Biochemist: The target is the Escherichia coli DNA-binding transcriptional regulator BolA: MMIRERIEEKLRAAFQPVFLEVVDESYRHNVPAGSESHFKVVLVSDRFTGERFLNRHRMIYSTLAEELSTTVHALALHTYTIKEWEGLQDTVFASPPCRGAGSIA

The starting antibody Fv, numbered sequentially along each chain, is: VH: EVQLVQSGAEVKKPGASVKVSCKASGYTFTHHFIHWVRQAPGQGLEWIGYISPDGDYTTYRRKFQGRVTMTADTSTSTVYMELSSLRSEDTAVYYCARDRSGGEPDEGFAYWGQGTLVTVSS VL: DVQVTQSPSSLSASVGDRVTITCRSSQSLNFFNLFDALSWYLHKPGKAPQLLIYEASNLASGVPDRFSGSGSGTDFTLTISSLQPEDFATYYCQQYNLQPLTFGQGTKVEIK

Structure prediction before any mutation:
Amino acid sequence: MMIRERIEEKLRAAFQPVFLEVVDESYRHNVPAGSESHFKVVLVSDRFTGERFLNRHRMIYSTLAEELSTTVHALALHTYTIKEWEGLQDTVFASPPCRGAGSIA
Amino acid sequence: EVQLVQSGAEVKKPGASVKVSCKASGYTFTHHFIHWVRQAPGQGLEWIGYISPDGDYTTYRRKFQGRVTMTADTSTSTVYMELSSLRSEDTAVYYCARDRSGGEPDEGFAYWGQGTLVTVSS
Amino acid sequence: DVQVTQSPSSLSASVGDRVTITCRSSQSLNFFNLFDALSWYLHKPGKAPQLLIYEASNLASGVPDRFSGSGSGTDFTLTISSLQPEDFATYYCQQYNLQPLTFGQGTKVEIK
């Protein structure tokens, strides 16, 4: 099983997200091809409600502790509640669903 | 630009309450928690707690539990902190500070209000 | 609660001096071996605190590179490589690993 797929399975089980994107970004770093060591995660879940962002990151890192101890060197985490995610759509800011076609800085 | 503008200085008697406002602009209000920090004269900085931007979730440092109430008004992008049963040791400058967003690098408290002096005297 | 203690409580220095301030935490601030959840602030009377360093060693946006942070676990250091007139202030470390968030007692840097 690819490390990306394992991350995806674990995050779905732990957070029941309405949106989840896991992207292997290892190619942006000086590592061997196929390393699966650097990931971007976009996770939209109401499990984050009331949690400040370091606590959301703690929840994710705890869920992925095994992967972080072995293969995964870095996670770029983008965490939202459903309400926060909907507000992001209102700002013309292109979030992962609009990547490549509608991104605005 | 990101701004947090607080209400003006207040003078109160012991036993009264004070409500300090923090109006936010220059960012998506619903994506950031607001923390409150105070500094009493001659003392260091002291964290009071935080509120979620929709106002539904708060966390308070234990010593303030029962005396502090934080609220938010998303329609005006304003957070309030009310401190009741005031004592002379509550004399301090009160700051609001913005927490990081979930989608951005952790910057700590990069944005602060200008501070509100609350003086409690008999 | 996590206690953070700074040393020294105050110091006197001249423009151009190298200044070192330490912060010791009662518990490890290491976050999953990825970073340490410690920040440094500069504070002047009548102004809001200014973030200098986050994650123990990352320079905040717009902060001069004469400021640097180092350390891990429980022991941390803020260094000002060449003190400037605008650097005379009180400095605070802050842990944000666990709630309640806590600040050090402050270090006042004064003109000699």
């Amino acid at each position: 099983m690819m490390i990306r797929e394992r991350i995806e399975e674990k995050l779905r089980a732990a957070f029941q997200p309405v949106f989840l994107e896991v992207v292997d970004e290892s190619y942006r770093h000086n590592v061997p091809a196929g390393s699966e060591s650097h990931f971007k995660v976009v996770l939209v879940s109401d499990r984050f409600t009331g949690e400040r962002f370091l606590n959301r990151h703690r929840m994710i890192y705890s869920t992925l502790a095994e992967e972080l101890s072995t293969t995964v060197h870095a996670l770029a985490l983008h965490t939202y509640t459903i309400k926060e995610w909907e507000g992001l759509q209102d700002t013309v800011f292109a979030s992962p669903p609009c990547r490549g076609a509608g991104s605005i800085a | 630009e990101v701004q947090l503008v607080q209400s003006g200085a207040e003078v109160k008697k012991p036993g009264a309450s004070v409500k300090v406002s923090c109006k936010a602009s220059g960012y998506t209000f619903t994506h950031h928690f607001i923390h409150w920090v105070r500094q009493a004269p001659g003392q260091g900085l002291e964290w009071i707690g935080y509120i979620s931007p929709d106002g539904d979730y708060t966390t308070y440092r234990r010593k303030f539990q029962g005396r502090v109430t934080m609220t938010a008004d998303t329609s005006t992008s304003t957070v309030y902190m009310e401190l009741s049963s005031l004592r002379s040791e509550d004399t301090a400058v009160y700051y609001c500070a913005r927490d990081r967003s979930g989608g951005e690098p952790d910057e700590g408290f990069a944005y602060w209000g200008q501070g509100t002096l609350v003086t409690v005297s008999s | 609660d996590v206690q953070v203690t700074q040393s020294p409580s105050s110091l006197s220095a001249s423009v151009g001096d190298r200044v070192t301030i330490t912060c010791r935490s009662s518990q490890s601030l290491n976050f999953f071996n990825l970073f340490d959840a410690l920040s440094w602030y500069l504070h002047k009377p009548g102004k809001a605190p200014q973030l200098l360093i986050y994650e123990a060693s990352n320079l905040a946006s717009g902060v001069p590179d004469r400021f640097s942070g180092s350390g891990s676990g429980t022991d941390f250091t803020l260094t000002i490589s060449s003190l400037q007139p605008e650097d005379f202030a009180t400095y605070y470390c802050q842990q944000y690993n666990l709630q309640p968030l806590t600040f050090g007692q402050g270090t006042k840097v004064e003109i000699k």

Structural biologist: Every structure and outcome here is computed by a prediction model, with nothing measured in a lab.

Biochemist: With H: and L: marking the binder's heavy and light chains, and target residues unprefixed, what does L:Gln99Glu do?

Structural biologist: This CDR-L3 glutamine only grazes Arg52 and Asn55. The mutant ranks better and becomes the running best. Glutamate forms a salt bridge with Arg52 and a hydrogen bond to Asn55, so charge pairing probably explains the gain.

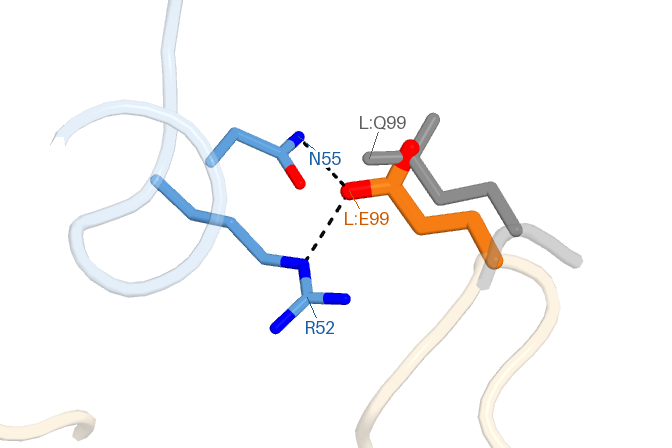
L:Gln99Glu beside Arg52 and Asn55, with the old side chain gray, the new one orange and target residues blue. The close-ups each come from a single predicted structure, whose polar contacts are dashed; the text follows the consensus of the predictions, so the two can differ.

Biochemist: What about H:Asp54Ile, in CDR-H2?

Structural biologist: The aspartate makes a salt bridge with Lys83. Its replacement is predicted to strengthen binding and is kept. The pose shifts, isoleucine rests against Lys83, and H:Tyr50 regains a hydrogen bond to the Gly50 backbone. H:Asp56 also loses its salt bridge to Lys83, so nonpolar contact with that lysine may matter more than pairing with its charge.

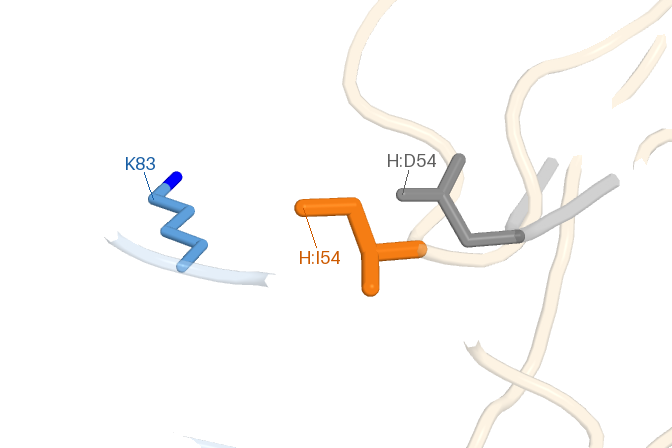
H:Asp54Ile beside Lys83.

Biochemist: And going back with L:Glu99Gln?

Structural biologist: The glutamate holds Arg52 and Asn55. This mutant ranks far worse than the running best. In a shifted pose, glutamine hydrogen-bonds to Arg52, but the salt bridge and the Asn55 bond are gone. The side chains are similar in size, which points to the charge.

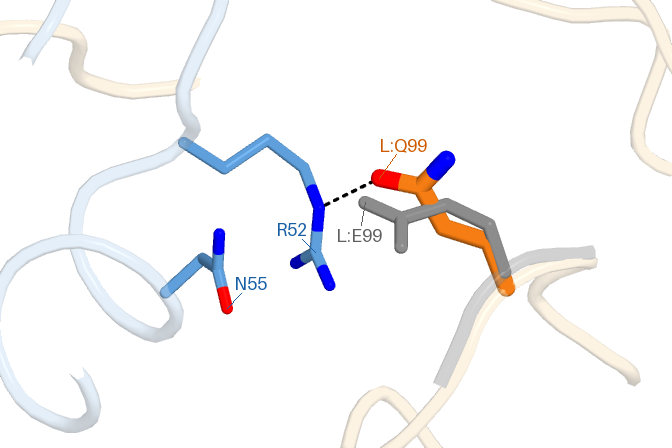
L:Glu99Gln with Arg52 and Asn55.

Biochemist: How does H:His31Asn fare?

Structural biologist: This CDR-H1 histidine lies against Leu88. The mutant is inferior by the score. Asparagine only brushes Phe53 and Leu88, and L:Phe35 loses contact with Leu54. The smaller amide probably covers nonpolar surface less well than the ring.

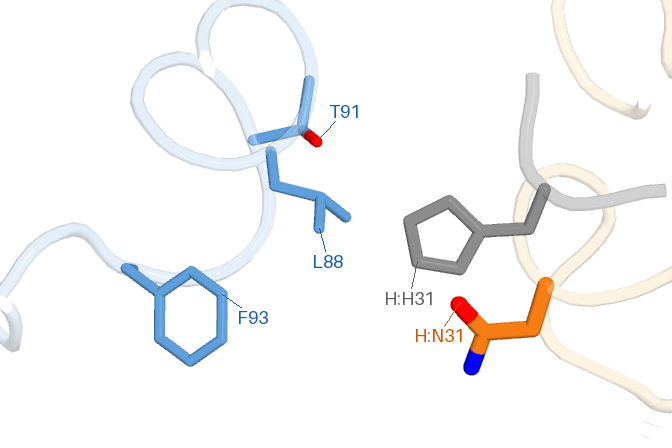
H:His31Asn with Leu88, Thr91 and Phe93.

Biochemist: What happens with H:Gly102Leu, in CDR-H3?

Structural biologist: The glycine hardly reaches Phe53. The replacement is predicted to be neutral and is not adopted. The pose shifts and leucine meets the target's own Gly102, Ser103 and Ile104. That terminal stretch may be too mobile to offer much.

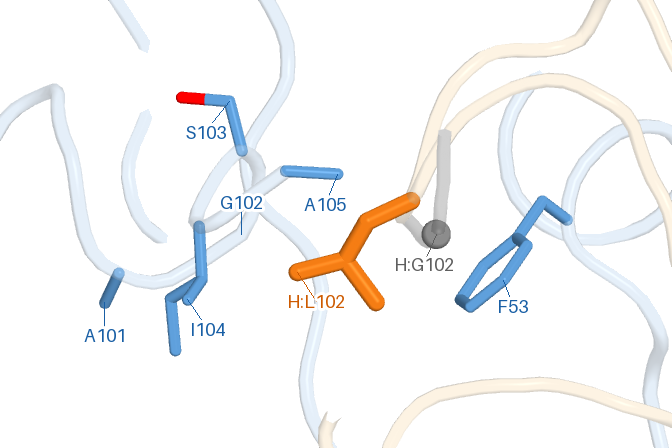
H:Gly102Leu with Phe53 and target residues Ala101 to Ala105.

Biochemist: And L:Asn97Leu?

Structural biologist: The asparagine hydrogen-bonds to Arg58 through its side chain, and to Arg52 and Arg58 through its backbone. The mutant ranks about level, so asparagine stays. Leucine preserves the backbone bonds, suggesting that the side-chain bond is dispensable.

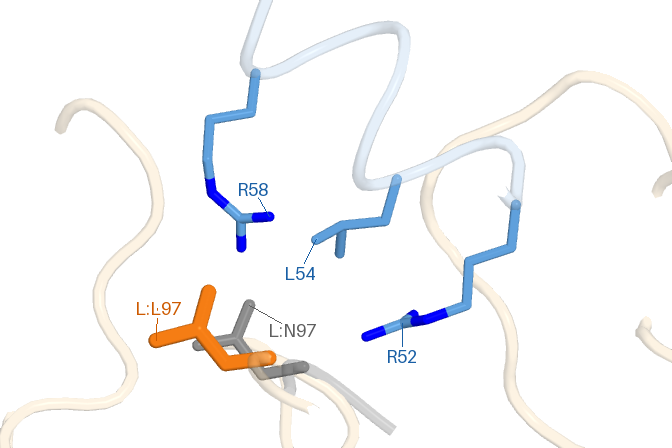
L:Asn97Leu with Arg52, Leu54 and Arg58.

Biochemist: What does H:Phe33Ser do?

Structural biologist: The ring lies across Glu51, Arg52 and Phe53. This mutant is predicted to bind worse. Serine keeps only a faint contact with Phe53, the pose moves, and L:Glu99 loses its bond to Asn55. The ring likely helps seat this target segment.

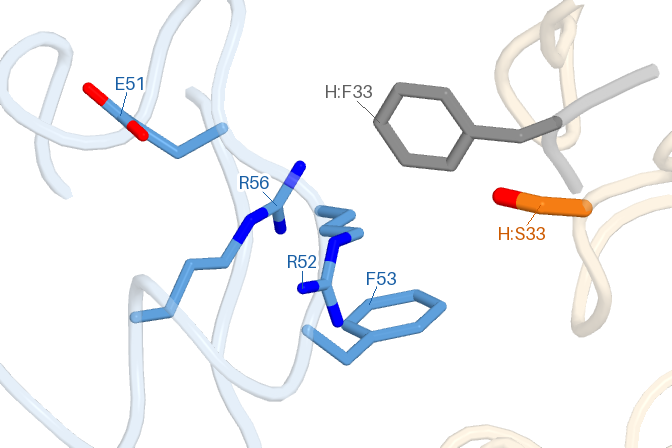
H:Phe33Ser with Glu51, Arg52, Phe53 and Arg56.

Biochemist: How about H:Pro105Asp?

Structural biologist: This CDR-H3 proline sits against Leu54 and His57. The replacement is predicted to be deleterious. Aspartate finds no lasting contact with the target. Lost nonpolar contact is a plausible cause, as is loss of the proline's constraint on the loop.

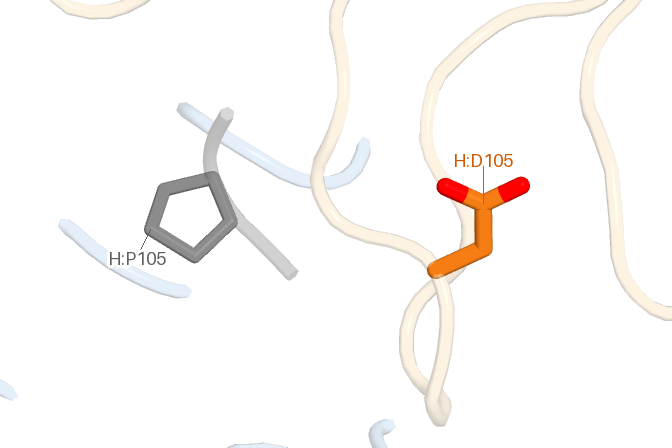
H:Pro105Asp, with the old binder laid onto the new pose and no target residue near enough to draw.

Biochemist: What if H:Gly55Glu, H:Gly102Leu and H:Gly103Phe come together?

Structural biologist: H:Gly55 has no stable contact, H:Gly102 grazes Phe53, and H:Gly103 skims Phe53, His57 and Leu77. The mutant is superior by the score, and all three replacements enter the running best.

In a shifted pose, H:Glu55 lies against Thr49, Thr81 and Lys83 and hydrogen-bonds to Thr81, despite the like charge of nearby Glu84. H:Leu102 meets Phe53, while H:Phe103 covers Tyr80 and Glu84. The side chains probably fill space the glycines leave empty, but none can take sole credit, and the leucine alone is predicted to be neutral.

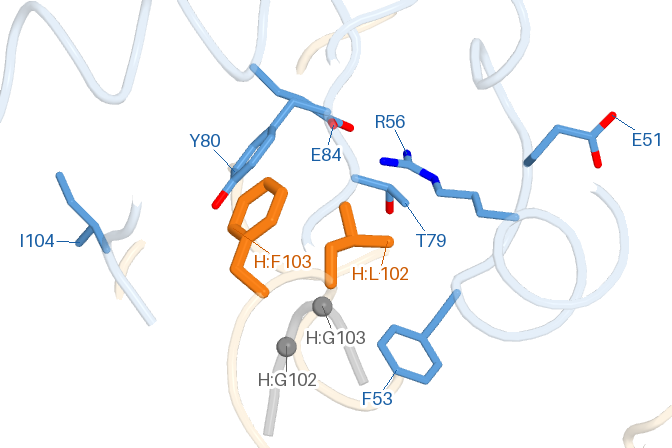
H:Gly103Phe and H:Gly102Leu with target residues including Phe53, Tyr80 and Glu84.

Biochemist: From there, what does H:Glu104Tyr do?

Structural biologist: The glutamate has no steady partner on the target. The ranking is essentially unchanged, and so is the running best. Tyrosine just brushes Phe53, so this position seems peripheral.

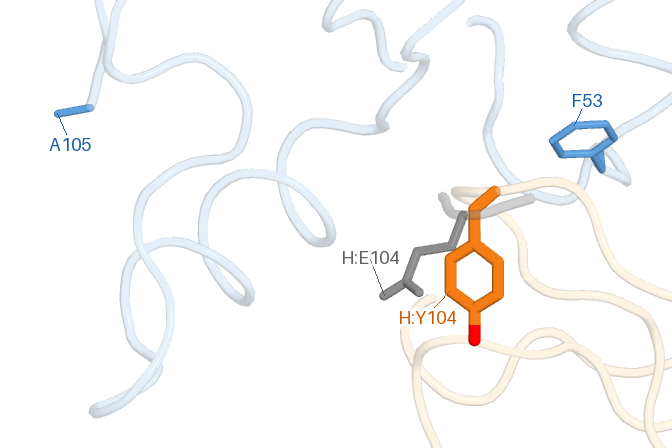
H:Glu104Tyr with Phe53 and Ala105.

Biochemist: And H:Arg100Gln?

Structural biologist: The arginine leans on Phe53. This replacement is predicted to be neutral and is set aside. Glutamine makes the same contact, which suggests that the positive charge is unnecessary.

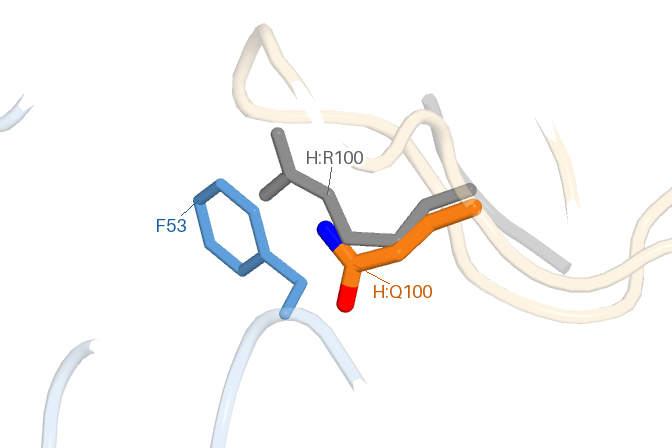
H:Arg100Gln beside Phe53.

Biochemist: How does H:Phe33Arg compare?

Structural biologist: The ring now covers Gly50, Glu51 and Arg52. The replacement is predicted to weaken binding greatly. Arginine hydrogen-bonds to the Glu51 backbone but brings its charge close to Arg56. The bonds from H:Tyr50 to Gly50 and from L:Glu99 to Asn55 also disappear. Given the serine result, losing the ring is probably costly in itself, with repulsion adding to the cost.

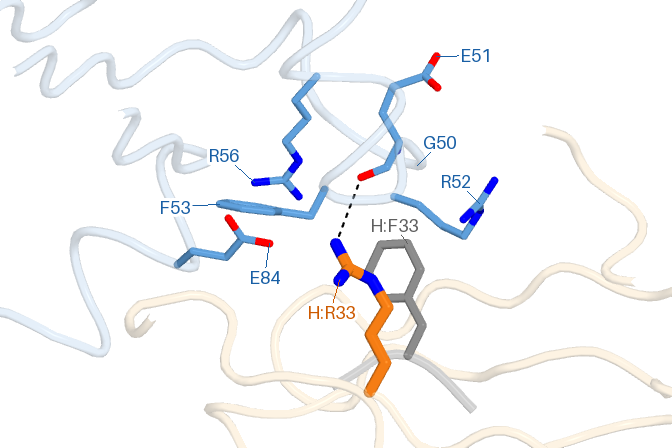
H:Phe33Arg with target residues including Gly50, Glu51, Arg52 and Arg56.

Biochemist: What about H:Tyr57Lys with H:Arg100Ser and H:Glu104Lys?

Structural biologist: The tyrosine touches Thr49 and Gly50, the arginine touches Phe53, and the glutamate has no regular contact. The mutant ranks about the same and is not kept. H:Lys57 preserves the tyrosine's contacts, while H:Ser100 and H:Lys104 make no stable ones. These positions look tolerant, although opposing effects could cancel.

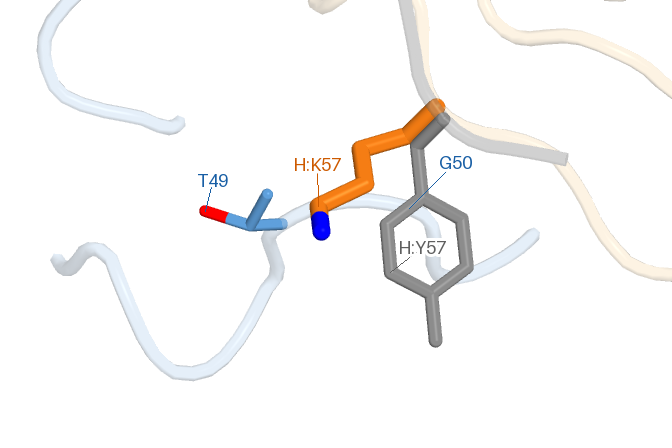
H:Tyr57Lys beside Thr49 and Gly50.

Biochemist: And H:Arg100Trp, L:Tyr96Trp and L:Asn97Trp together?

Structural biologist: H:Arg100 contacts Phe53, L:Tyr96 touches Leu54 and bonds to Arg52 through its backbone, and L:Asn97 bonds to Arg52 and Arg58. Predicted binding is about the same, so the running best stands. H:Trp100 stays on Phe53, L:Trp96 adds Phe53 to the tyrosine's contacts, and L:Trp97 lies against Arg58 and keeps its backbone bond there. Meanwhile, L:Phe32 loses Arg58, so the bulkier rings may merely trade contacts.

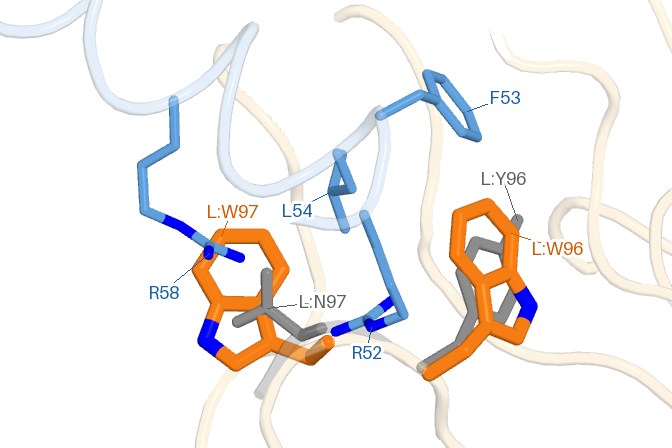
L:Asn97Trp and L:Tyr96Trp with Arg52, Phe53, Leu54 and Arg58.

Biochemist: What comes of combining H:Glu55Asp, H:Glu104Tyr and L:Asn97Asp?

Structural biologist: H:Glu55 reaches Thr49, Thr81 and Lys83, H:Glu104 has no firm contact, and L:Asn97 bonds to Arg52 and Arg58. The mutant is roughly equal by the score and is not carried forward. The shorter H:Asp55 only skims Thr49, Gly50 and Lys83, H:Tyr104 meets Phe93, and L:Asp97 keeps the backbone bonds while forming a salt bridge with Arg58. Gains may offset losses, but the effects cannot be separated.

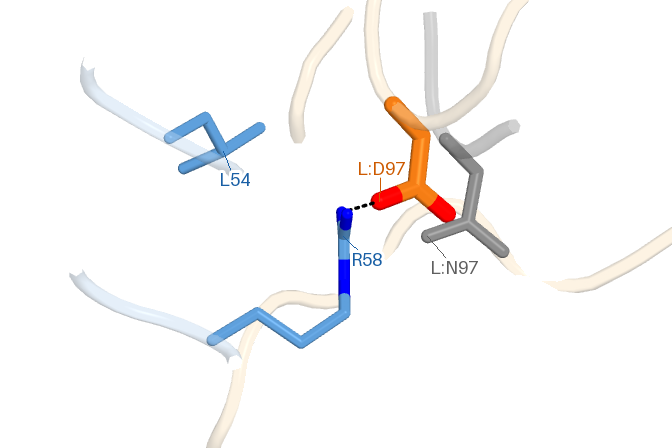
L:Asn97Asp with Leu54 and Arg58.

Biochemist: How does H:Phe103Asn do?

Structural biologist: The ring rests on Tyr80 and Glu84. The mutant probably ranks worse, though the call is uncertain, and phenylalanine stays. Asparagine still touches Tyr80 and hydrogen-bonds to the side chain and backbone of Thr79, but it loses Glu84. Those bonds may not make up for the ring's broad surface.

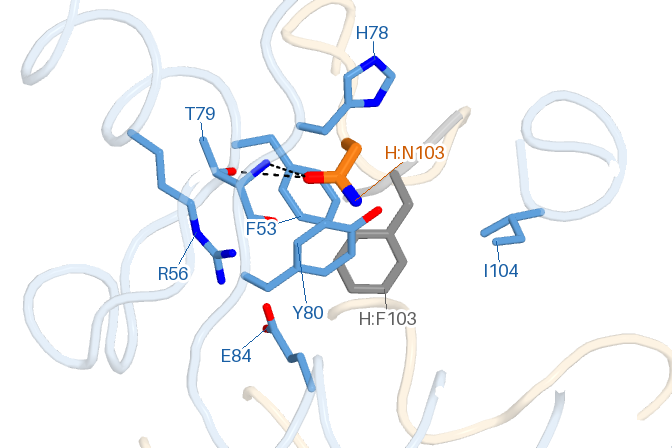
H:Phe103Asn with target residues including Thr79, Tyr80 and Glu84.

Biochemist: And H:Glu55Tyr?

Structural biologist: The glutamate lies along Thr49, Thr81 and Lys83, hydrogen-bonding to Thr81. This mutant is predicted to bind worse. Tyrosine touches the same residues but exchanges the Thr81 bond for bonds to Asp46 and the Lys83 backbone. Elsewhere, H:Phe33 loses Gly50 and H:Arg100 loses Phe53. Since aspartate also lacks the Thr81 bond and is tolerated in combination, the ring's bulk may be the problem.

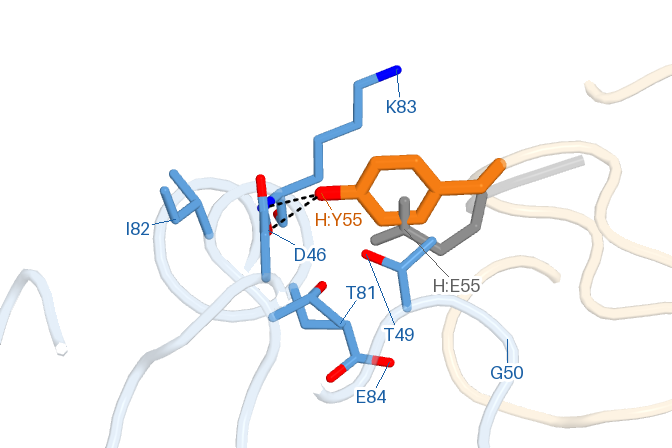
H:Glu55Tyr with target residues including Asp46, Thr49, Thr81 and Lys83.

Biochemist: What does L:Phe32Val do, in CDR-L1?

Structural biologist: The phenylalanine spans Arg58 and Tyr61 on a target helix. The mutant is far inferior by the score. Valine touches Tyr61 but no longer reaches Arg58. A short, branched side chain apparently cannot substitute for a flat ring bridging neighboring helical turns.

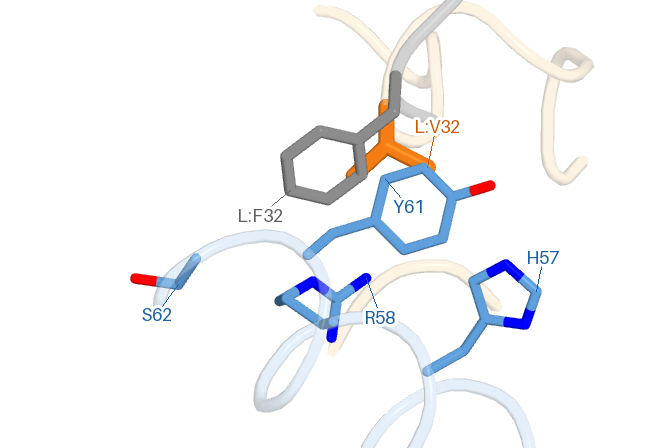
L:Phe32Val with His57, Arg58, Tyr61 and Ser62.

Biochemist: And next to it, L:Phe31Tyr?

Structural biologist: That ring nestles among Leu54, His57 and Arg58. The replacement is predicted, with some doubt, to be deleterious. Tyrosine retains those contacts and adds hydrogen bonds to His57 and the Arg58 backbone, so the contacts do not explain the result. Stripping water from the hydroxyl might cost more than the bonds return.

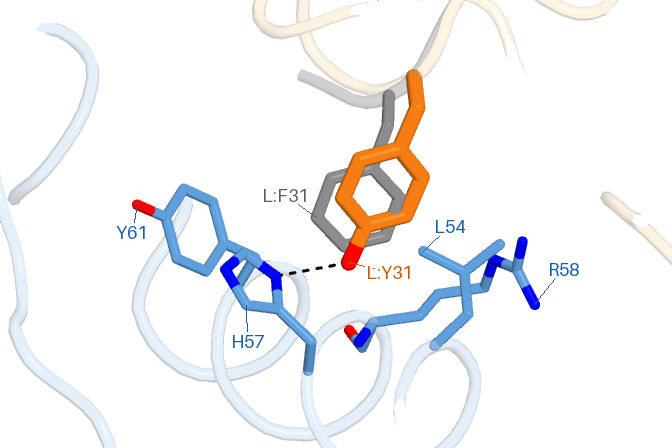
L:Phe31Tyr with Leu54, His57, Arg58 and Tyr61.

Biochemist: Which design is best overall?

Structural biologist: The one carrying L:Gln99Glu, H:Asp54Ile, H:Gly55Glu, H:Gly102Leu and H:Gly103Phe. It ranks far better than the start, and its interface is predicted with confidence. Its sequence is: VH: EVQLVQSGAEVKKPGASVKVSCKASGYTFTHHFIHWVRQAPGQGLEWIGYISPIEDYTTYRRKFQGRVTMTADTSTSTVYMELSSLRSEDTAVYYCARDRSLFEPDEGFAYWGQGTLVTVSS VL: DVQVTQSPSSLSASVGDRVTITCRSSQSLNFFNLFDALSWYLHKPGKAPQLLIYEASNLASGVPDRFSGSGSGTDFTLTISSLQPEDFATYYCQQYNLEPLTFGQGTKVEIK

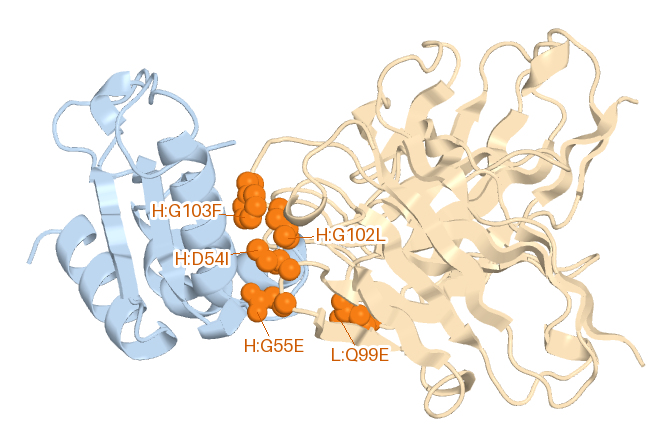
The whole final complex, with the target pale blue, the binder pale orange and side chains that differ from the start as orange spheres.

Biochemist: So what does this target want from a binder?

Structural biologist: The predictions most clearly favor glutamate at L:99 to pair with Arg52, phenylalanine at H:33 over the loop from Gly50 to Arg52, and phenylalanine at L:32 across Arg58 and Tyr61. They also prefer isoleucine to aspartate at H:54, beside Lys83. H:Glu55, H:Leu102 and H:Phe103 are favored as a group over glycines, and there is tentative support for phenylalanine specifically at H:103 and L:31.

There appears to be more freedom at H:100, H:104 and L:97, where the last seems to contribute mainly through its backbone. H:57 and L:96 also accept changes, though only combinations show this.

The predictions argue against removing the charge at L:99, shrinking L:Phe32, putting serine or arginine at H:33, or putting tyrosine at H:55. They likewise favor keeping H:His31 over asparagine and H:Pro105 over aspartate. Extra hydrogen bonds alone do not reliably improve predicted binding, especially when they come at the price of a well-seated aromatic ring.